# Nanobody mutants against AnsR

The target is the putative HTH-type transcriptional regulator AnsR from Brochothrix.

Target sequence, possibly a single domain: MEILKSLRQTTKLRQVDIANALGIARTTYAMYETGQRTPDKDMLMKLASFFEVSVDYLIGYESTPIEMSHLAENDLLDWYRLLPEADPADLQKLKKIWDIIKED

Starting nanobody, numbered sequentially along the chain: QVQLVESGGGLVQAGGSLRLSCAASGSISSFDGMGWYRQAPGKQREVVATSWSDGTIGYADSVKGRFTISRDNDKNTVDLQMNNLKPEDTADYYCRAFSYASYGLAESYWGQGTQVTVSS

Here is the predicted structure of the unmutated complex.
């Protein structure tokens, strides 16, 4: 996974530093970077946590989780995906409006 | 918001021992892992030891056989037992907690640090 090499270079860590943190051999981690070995699910979770990225970012996919399929069916998914990057002040306003709408 | 507080640092002679503790405001079992890092003056921060929730433990080569990371569920702490200390172990020691707070989001939390000085 070439993304792991890019993440490591950004942090300025050596392969051995990451391997030691993960409790694996340096050579095993090196094989993850080159693609000679594929991390399993548990290792992907540790890598994502260690580098502070999503698993989806590591594997190069955006997924539509089952809980988001409702948004896609109603043409709301693109709008929803903008929210995490929106101005926090705007998000607070949206939350106030939402709380009013949800009141029965 | 997670808060981490380190304790147990101090001055010790070479060959001595110290036990560092990292207390968390939430249950330590809720994190994907916890670890100890250190930074000496003028050097980059380095990983010392990691305890992952699946039971995997990692150590830096420079501390293997001398340091032991453990969890204390009664005190809700992650501890670092440091034996046979050397002047090269002198650094600020930081606790880190790894949190995969939701699918697609990953976070880390850091403590403020505790100073360890090993005199020759």
């Amino acid at each position: 996974m070439e993304i792991l090499k890019s993440l490591r270079q950004t942090t300025k860590l050596r392969q051995v530093d990451i391997a030691n943190a993960l409790g694996i051999a340096r050579t095993t981690y090196a094989m993850y970077e080159t693609g000679q070995r594929t991390p399993d699910k548990d290792m992907l979770m540790k890598l994502a946590s260690f580098f502070e990225v999503s698993v989806d970012y590591l594997i190069g996919y955006e997924s539509t989780p089952i809980e988001m399929s409702h948004l896609a069916e109603n043409d709301l998914l693109d709008w929803y995906r903008l929210l995490p990057e929106a101005d926090p002040a705007d998000l607070q306003k949206l939350k106030k409006i939402w709380d009013i709408i949800k009141e029965d | 918001q997670v808060q981490l507080v380190e304790s147990g640092g101090g001055l010790v002679q070479a060959g001595g021992s110290l036990r560092l503790s990292c207390a968390a405001s939430g249950s330590i079992s809720s994190f994907d892992g916890m670890g100890w890092y250190r930074q000496a003056p003028g050097k980059q921060r380095e990983v010392v030891a990691t305890s992952w929730s699946d039971g995997t433990i990692g150590y830096a080569d420079s501390v293997k056989g001398r340091f032991t990371i453990s969890r204390d569920n009664d005190k809700n702490t992650v501890d670092l037992q440091m034996n046979n200390l050397k002047p090269e172990d002198t650094a600020d020691y930081y606790c880190r907690a790894f949190s995969y707070a939701s699918y697609g989001l990953a976070e880390s939390y850091w403590g403020q640090g505790t100073q360890v000085t090993v005199s020759s």

All structures and binding effects here are computed by a model, not measured.

## 1. Position 96

Glycine in place of Arg96, in the binder's CDR3, is predicted to weaken binding sharply relative to the starting design. Arg96 hydrogen-bonds to the backbone of target Phe50, and without it the model cannot place the binder reliably. Glycine has no side chain to reach that backbone and may also loosen the base of the loop. The starting design remains the reference.

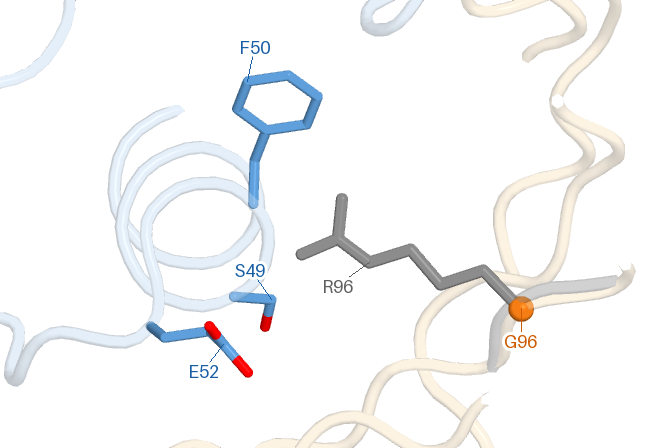
Glycine in place of Arg96 near target Ser49, Phe50 and Glu52, with the old side chain gray, the new residue orange and the target's residues blue. The close-ups each come from a single predicted structure, whose polar contacts are dashed; the text goes by what most predictions agree on, which may be fewer bonds.

## 2. Positions 52 and 58

With tyrosine in place of Trp52 and alanine in place of Gly58, both in CDR2, the mutant scores far below the reference. Trp52 hydrogen-bonds to the backbone of target Ala21 and rests against Leu22 and Lys46, while Gly58 only grazes target Asn20 and Gly23. The mutant has no dependable binding position. Losing the tryptophan is a plausible cause, but the two changes cannot be separated here, and neither is kept.

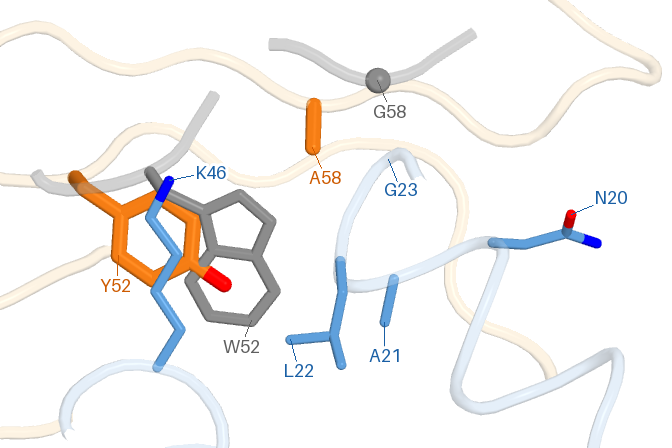
Tyrosine in place of Trp52 and alanine in place of Gly58, with target Asn20, Ala21, Leu22, Gly23 and Lys46.

## 3. Position 102

Predicted binding is improved by phenylalanine in place of Ser102 in CDR3. The serine has no consistent partner, whereas Phe102 lies against target Val55 and forms a backbone hydrogen bond with target Asp56. The binder's Tyr100 gives up its packing with target Ala48 and Val55, so the gain may reflect a resettling of the loop as much as the ring itself. This mutant becomes the reference.

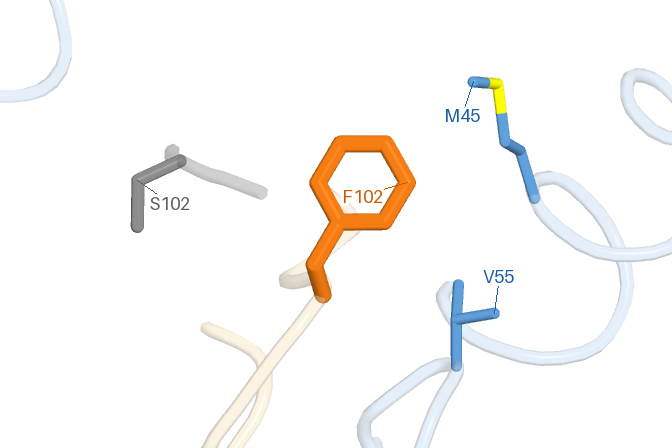
Phenylalanine in place of Ser102, with target Met45 and Val55.

## 4. Positions 99 and 100

Methionine in place of Ser99, together with aspartate in place of Tyr100, greatly reduces predicted binding. In the reference's CDR3, Ser99 just brushes target Ser49 and Tyr100 sits against target Met45. The model finds no convincing arrangement for the mutant. A short, charged side chain is probably a poor substitute for a ring beside methionine, although the change at 99 may contribute. Both are discarded.

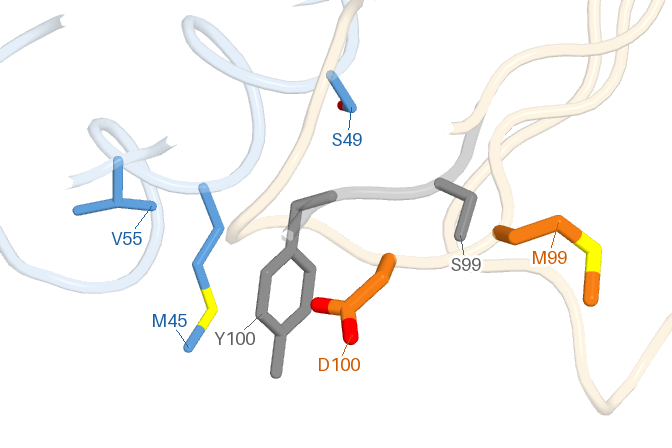
Methionine in place of Ser99 and aspartate in place of Tyr100, with target Met45, Ser49 and Val55.

## 5. Position 106

The mutant with glycine in place of Ala106 in CDR3 is predicted to bind more weakly. Alanine nestles against target Glu52 and Val53, and glycine trades this packing for a backbone hydrogen bond with Val53. In this loop, the new bond apparently does not make up for the lost methyl group. The reference keeps Ala106.

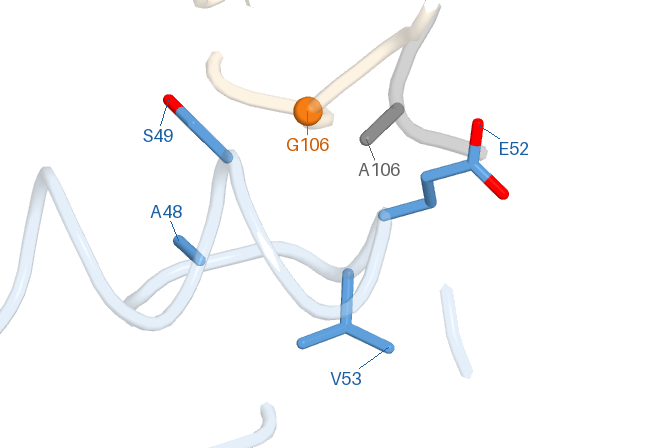
Glycine in place of Ala106, with target Ala48, Ser49, Glu52 and Val53.

## 6. Position 102

Arginine in place of Phe102 scores below the reference. The packing against target Val55 and the backbone bond with target Asp56 disappear, and the arginine makes only a glancing contact with target Glu85, with no salt bridge. Gains elsewhere, including binder Leu105 against target Met68, evidently fail to compensate. Phe102 stays.

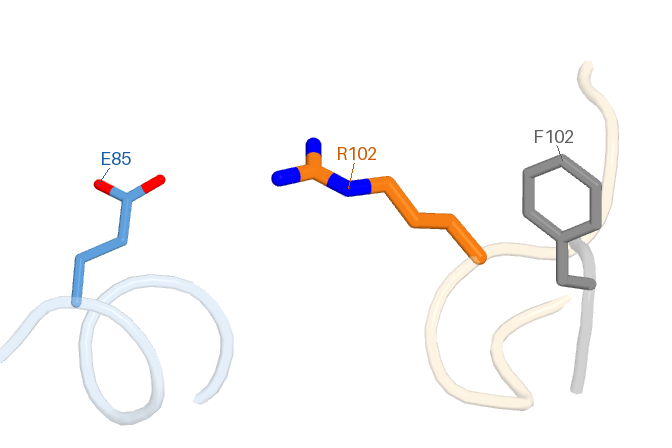
Arginine in place of Phe102, with target Glu85.

## 7. Position 101

Aspartate in place of Ala101 in CDR3 is predicted to weaken binding substantially. The backbone of Ala101 hydrogen-bonds to that of target Val55, while Asp101 has no lasting contact with the target. Binder Tyr100 regains its packing with target Ala48, but the change is dropped. A likely explanation is that the charged side chain is hard to accommodate while this residue's backbone is paired with the target.

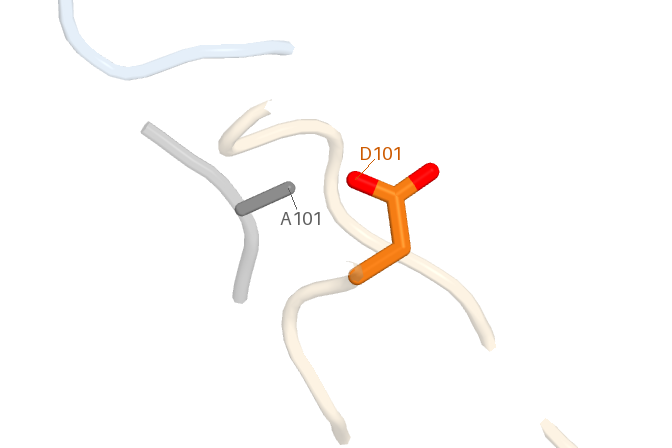
Aspartate in place of Ala101, with no target residue near enough to be drawn.

## 8. Position 98

With tyrosine in place of Phe98 in CDR3, predicted binding is reduced. Both rings lie against target Ser49 and Phe50, so the contacts do not explain the difference. The added hydroxyl may be costly to bury without a partner. The reference retains phenylalanine.

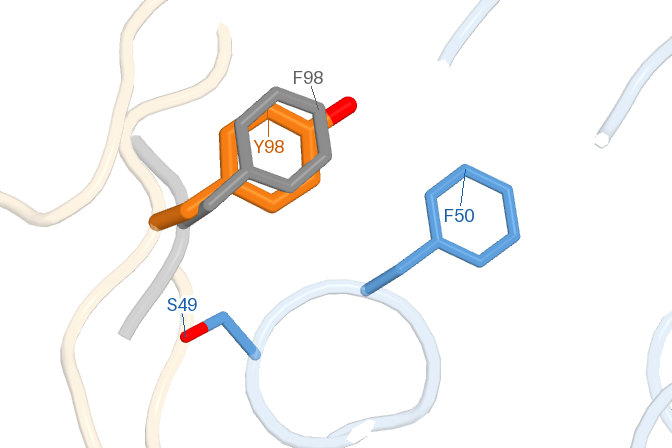
Tyrosine in place of Phe98, with target Ser49 and Phe50.

## 9. Position 32

Leucine in place of Asp32 in CDR1 is predicted to strengthen binding. In the reference, the aspartate only skims target Met45 and Ser49, whereas leucine settles against Met45. A nonpolar side chain probably suits the methionine better than a carboxylate does. Hydrogen bonds also appear between binder Gln44 and the backbone of target Thr11, and between the backbone of binder Ser99 and target Ser49. The reference now carries Leu32 and Phe102.

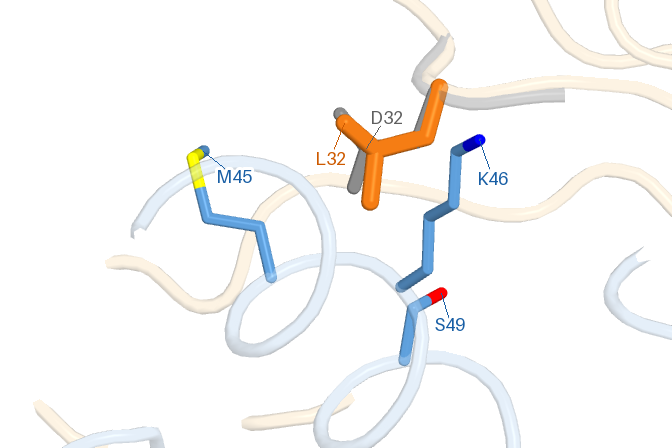
Leucine in place of Asp32, with target Met45, Lys46 and Ser49.

## 10. Position 102

Valine in place of Phe102 leaves predicted binding essentially unchanged. In the current reference, Phe102 leans on target Arg81, having left Val55. The shorter valine makes no persistent contact, which suggests that the Arg81 contact contributes little. With no gain from the change, Phe102 is retained.

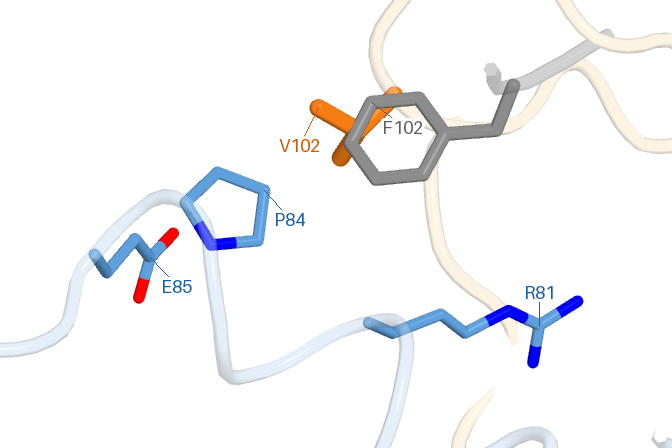
Valine in place of Phe102, with target Arg81, Pro84 and Glu85.

## 11. Position 102

The mutant with aspartate in place of Phe102 scores about level with the reference. The contact with target Arg81 is lost, with no salt bridge to replace it, and binder Ser108 stops packing against target Glu52. Position 102 seems tolerant now that the loop sits differently, since even a negative charge has little effect. The reference stands.

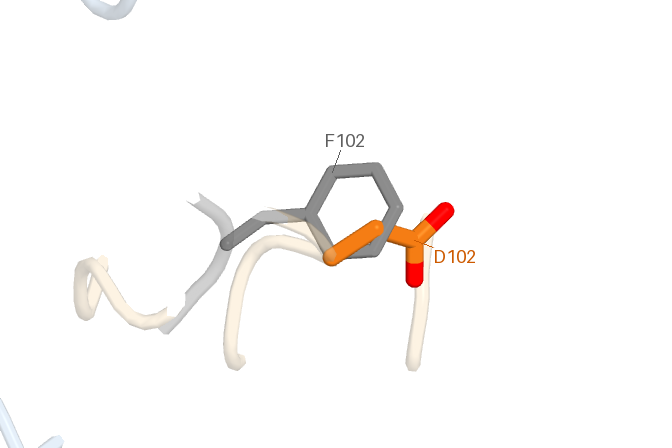
Aspartate in place of Phe102, with no target residue within drawing range.

## 12. Positions 100 and 106

Phenylalanine in place of Tyr100, combined with glycine in place of Ala106, is predicted to bind more tightly. Tyr100 lies against target Met45 alone, while Phe100 also reaches Ala48 and Val55, a nonpolar patch that should suit a ring without a hydroxyl. Gly106 again trades packing with target Glu52 and Val53 for a backbone bond to Val53.

Elsewhere in the binder, Gly104 pairs with the backbone of target Val55, Leu32 reaches target Lys46, and Gln44 bonds to the backbone of target Lys12. Binder Arg96 and Ser99 lose their hydrogen bonds with target Ser49.

Gly106 alone lowered predicted binding in an earlier reference, but Phe100 is not tested alone, so the improvement belongs to the pair. Both are carried forward.

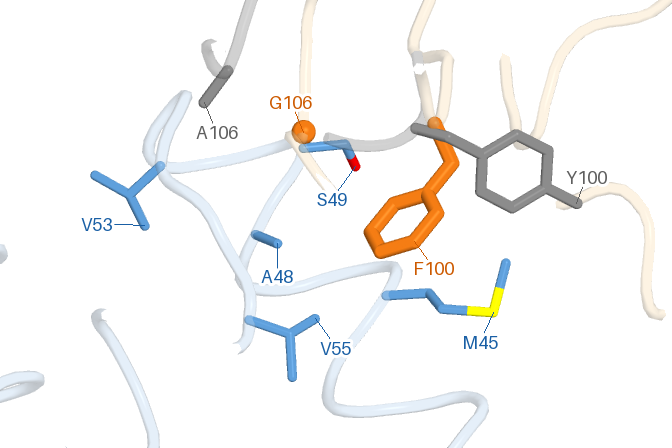
Phenylalanine in place of Tyr100 and glycine in place of Ala106, with target Met45, Ala48, Ser49, Val53 and Val55.

## 13. Positions 57 and 107

Predicted binding is about the same with leucine in place of Ile57 in CDR2 and isoleucine in place of Glu107 in CDR3. Either residue at 57 merely grazes target Gly23. Ile107 keeps the glutamate's faint contacts with target Ser49 and Glu52 and adds one with Leu77, while binder Gln44 loses its bond to target Lys12. Both positions appear peripheral, and neither change is adopted.

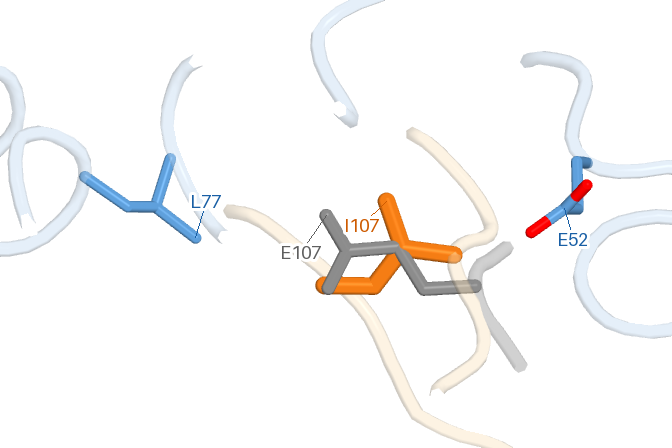
Isoleucine in place of Glu107, with target Glu52 and Leu77.

## 14. Position 98

Methionine in place of Phe98 is predicted to weaken binding. It still meets target Ser49 and Phe50, but in CDR2, Thr50 loses its hydrogen bond to the backbone of target Ala21 and Thr56 leaves target Gly23. The flexible side chain may, in this context, seat the binder less well than the ring. Phe98 is kept.

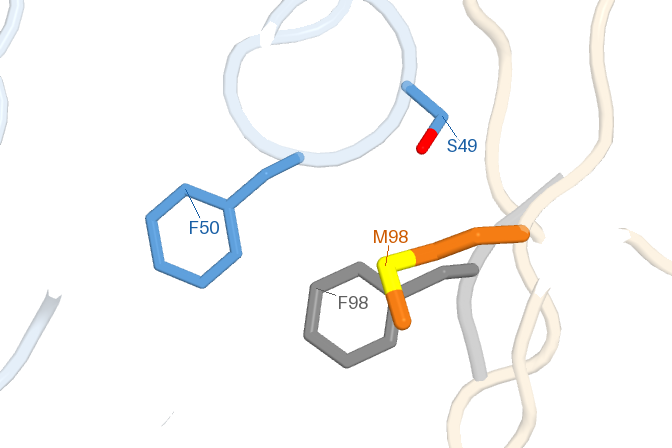
Methionine in place of Phe98, with target Ser49 and Phe50.

## 15. Position 101

Aspartate in place of Ala101, now in the current reference, has no appreciable effect on predicted binding. Here Ala101 has no regular partner, and the aspartate only brushes target Arg81. Binder Phe100 and Gly104 lose their contacts with target Val55, perhaps offset by Phe100 meeting target Ser49 and binder Thr56 bonding to target Lys46. The contrast with mutant 7 plausibly arises because residue 101 no longer has a backbone bond to lose. The reference keeps alanine.

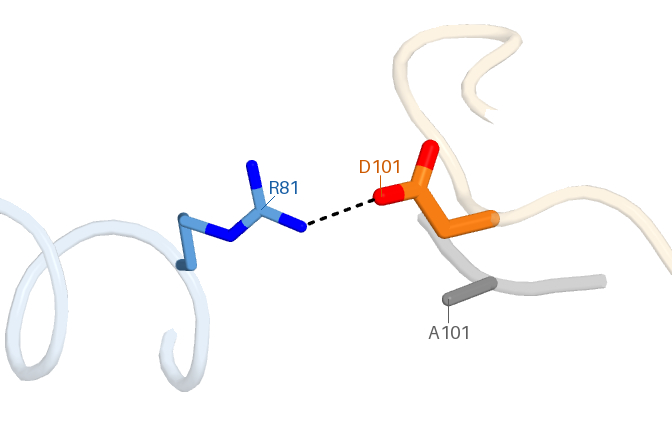
Aspartate in place of Ala101, with target Arg81.

## 16. Positions 98 and 101

Together, methionine in place of Phe98 and aspartate in place of Ala101 score on a par with the reference. Met98 holds on to target Phe50 but not Ser49, and Asp101 lightly touches target Arg81. Binder Phe100 and Gly104 again leave target Val55, while binder Thr56 bonds to target Lys46 and binder Arg96 gains a salt bridge with target Glu52. These new bonds may offset the cost seen with Met98 alone. The pair is not carried forward.

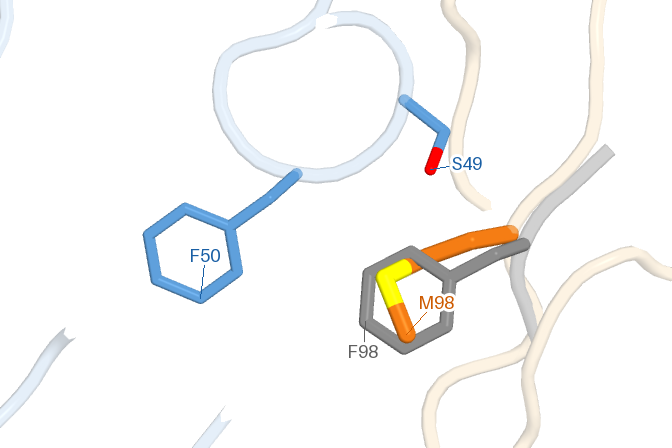
Methionine in place of Phe98, with target Ser49 and Phe50.

## 17. Position 52

With phenylalanine in place of Trp52, the mutant is predicted to bind far more weakly. The smaller ring still contacts target Leu22 and Lys46, but it lacks the indole NH, and the hydrogen bond to the backbone of target Ala21 is gone. New bonds from binder Thr56 to target Lys46 and from binder Ser99 to target Ser49 do not compensate. Mutant 2 also fits the inference that this site needs tryptophan's particular shape and donor. Trp52 remains.

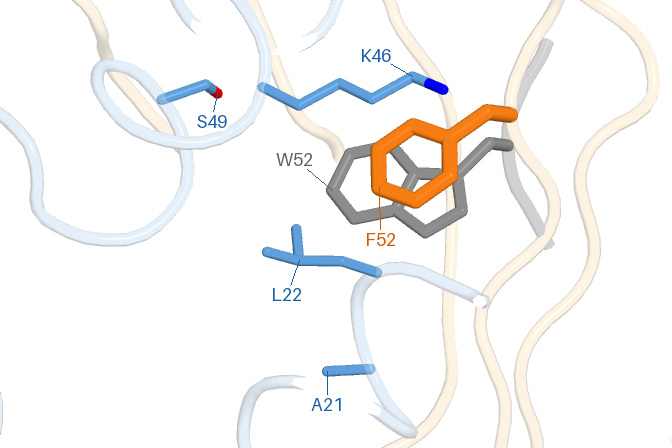
Phenylalanine in place of Trp52, with target Ala21, Leu22, Lys46 and Ser49.

## The best design and what AnsR favors

Mutant 12 is the best design, with Leu32, Phe100, Phe102 and Gly106. It scores far above the starting design, and its interface is modelled with confidence.

Final sequence: QVQLVESGGGLVQAGGSLRLSCAASGSISSFLGMGWYRQAPGKQREVVATSWSDGTIGYADSVKGRFTISRDNDKNTVDLQMNNLKPEDTADYYCRAFSFAFYGLGESYWGQGTQVTVSS

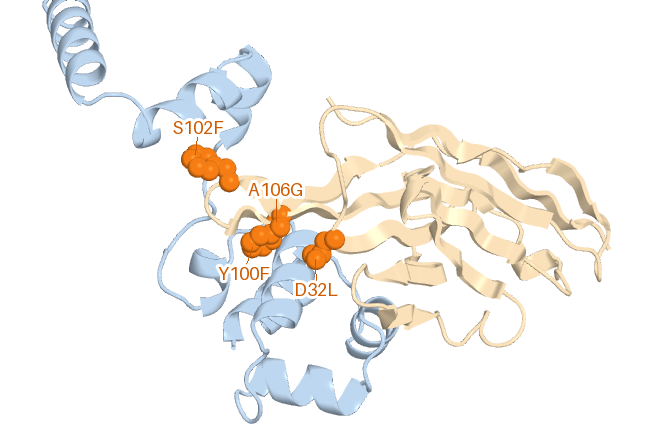
The whole final complex, with the target pale blue, the binder pale orange and the side chains that differ from the start as orange spheres.

The predictions favor two side chains that hydrogen-bond to the target's backbone: binder Trp52 to Ala21, and binder Arg96 to Phe50. Around the tryptophan, binder Val47 and Thr50 cover target Ala21, and binder Asp54 forms a salt bridge with target Lys46, though these three are not varied.

Nonpolar side chains are favored on the target helix running from Met45 to Phe50. Binder Leu32 covers Met45 and Lys46, Phe98 covers Ser49 and Phe50, and Phe100 spans Met45, Ala48 and nearby Val55. Further along CDR3, Gly104 and Gly106 pair with the backbone of target Val55 and Val53, and Ser108 bonds to target Glu52. Gly106 is favored only in company with Phe100. Binder positions 57, 102 and 107 appear more forgiving in the later references.

The predictions argue against removing Arg96, shrinking Trp52, putting tyrosine or methionine alone at 98, or pairing Met99 with Asp100. They also disfavor Arg102 and Asp101 when those positions pair with the target's backbone, so a CDR3 change needs reassessing whenever the loop shifts.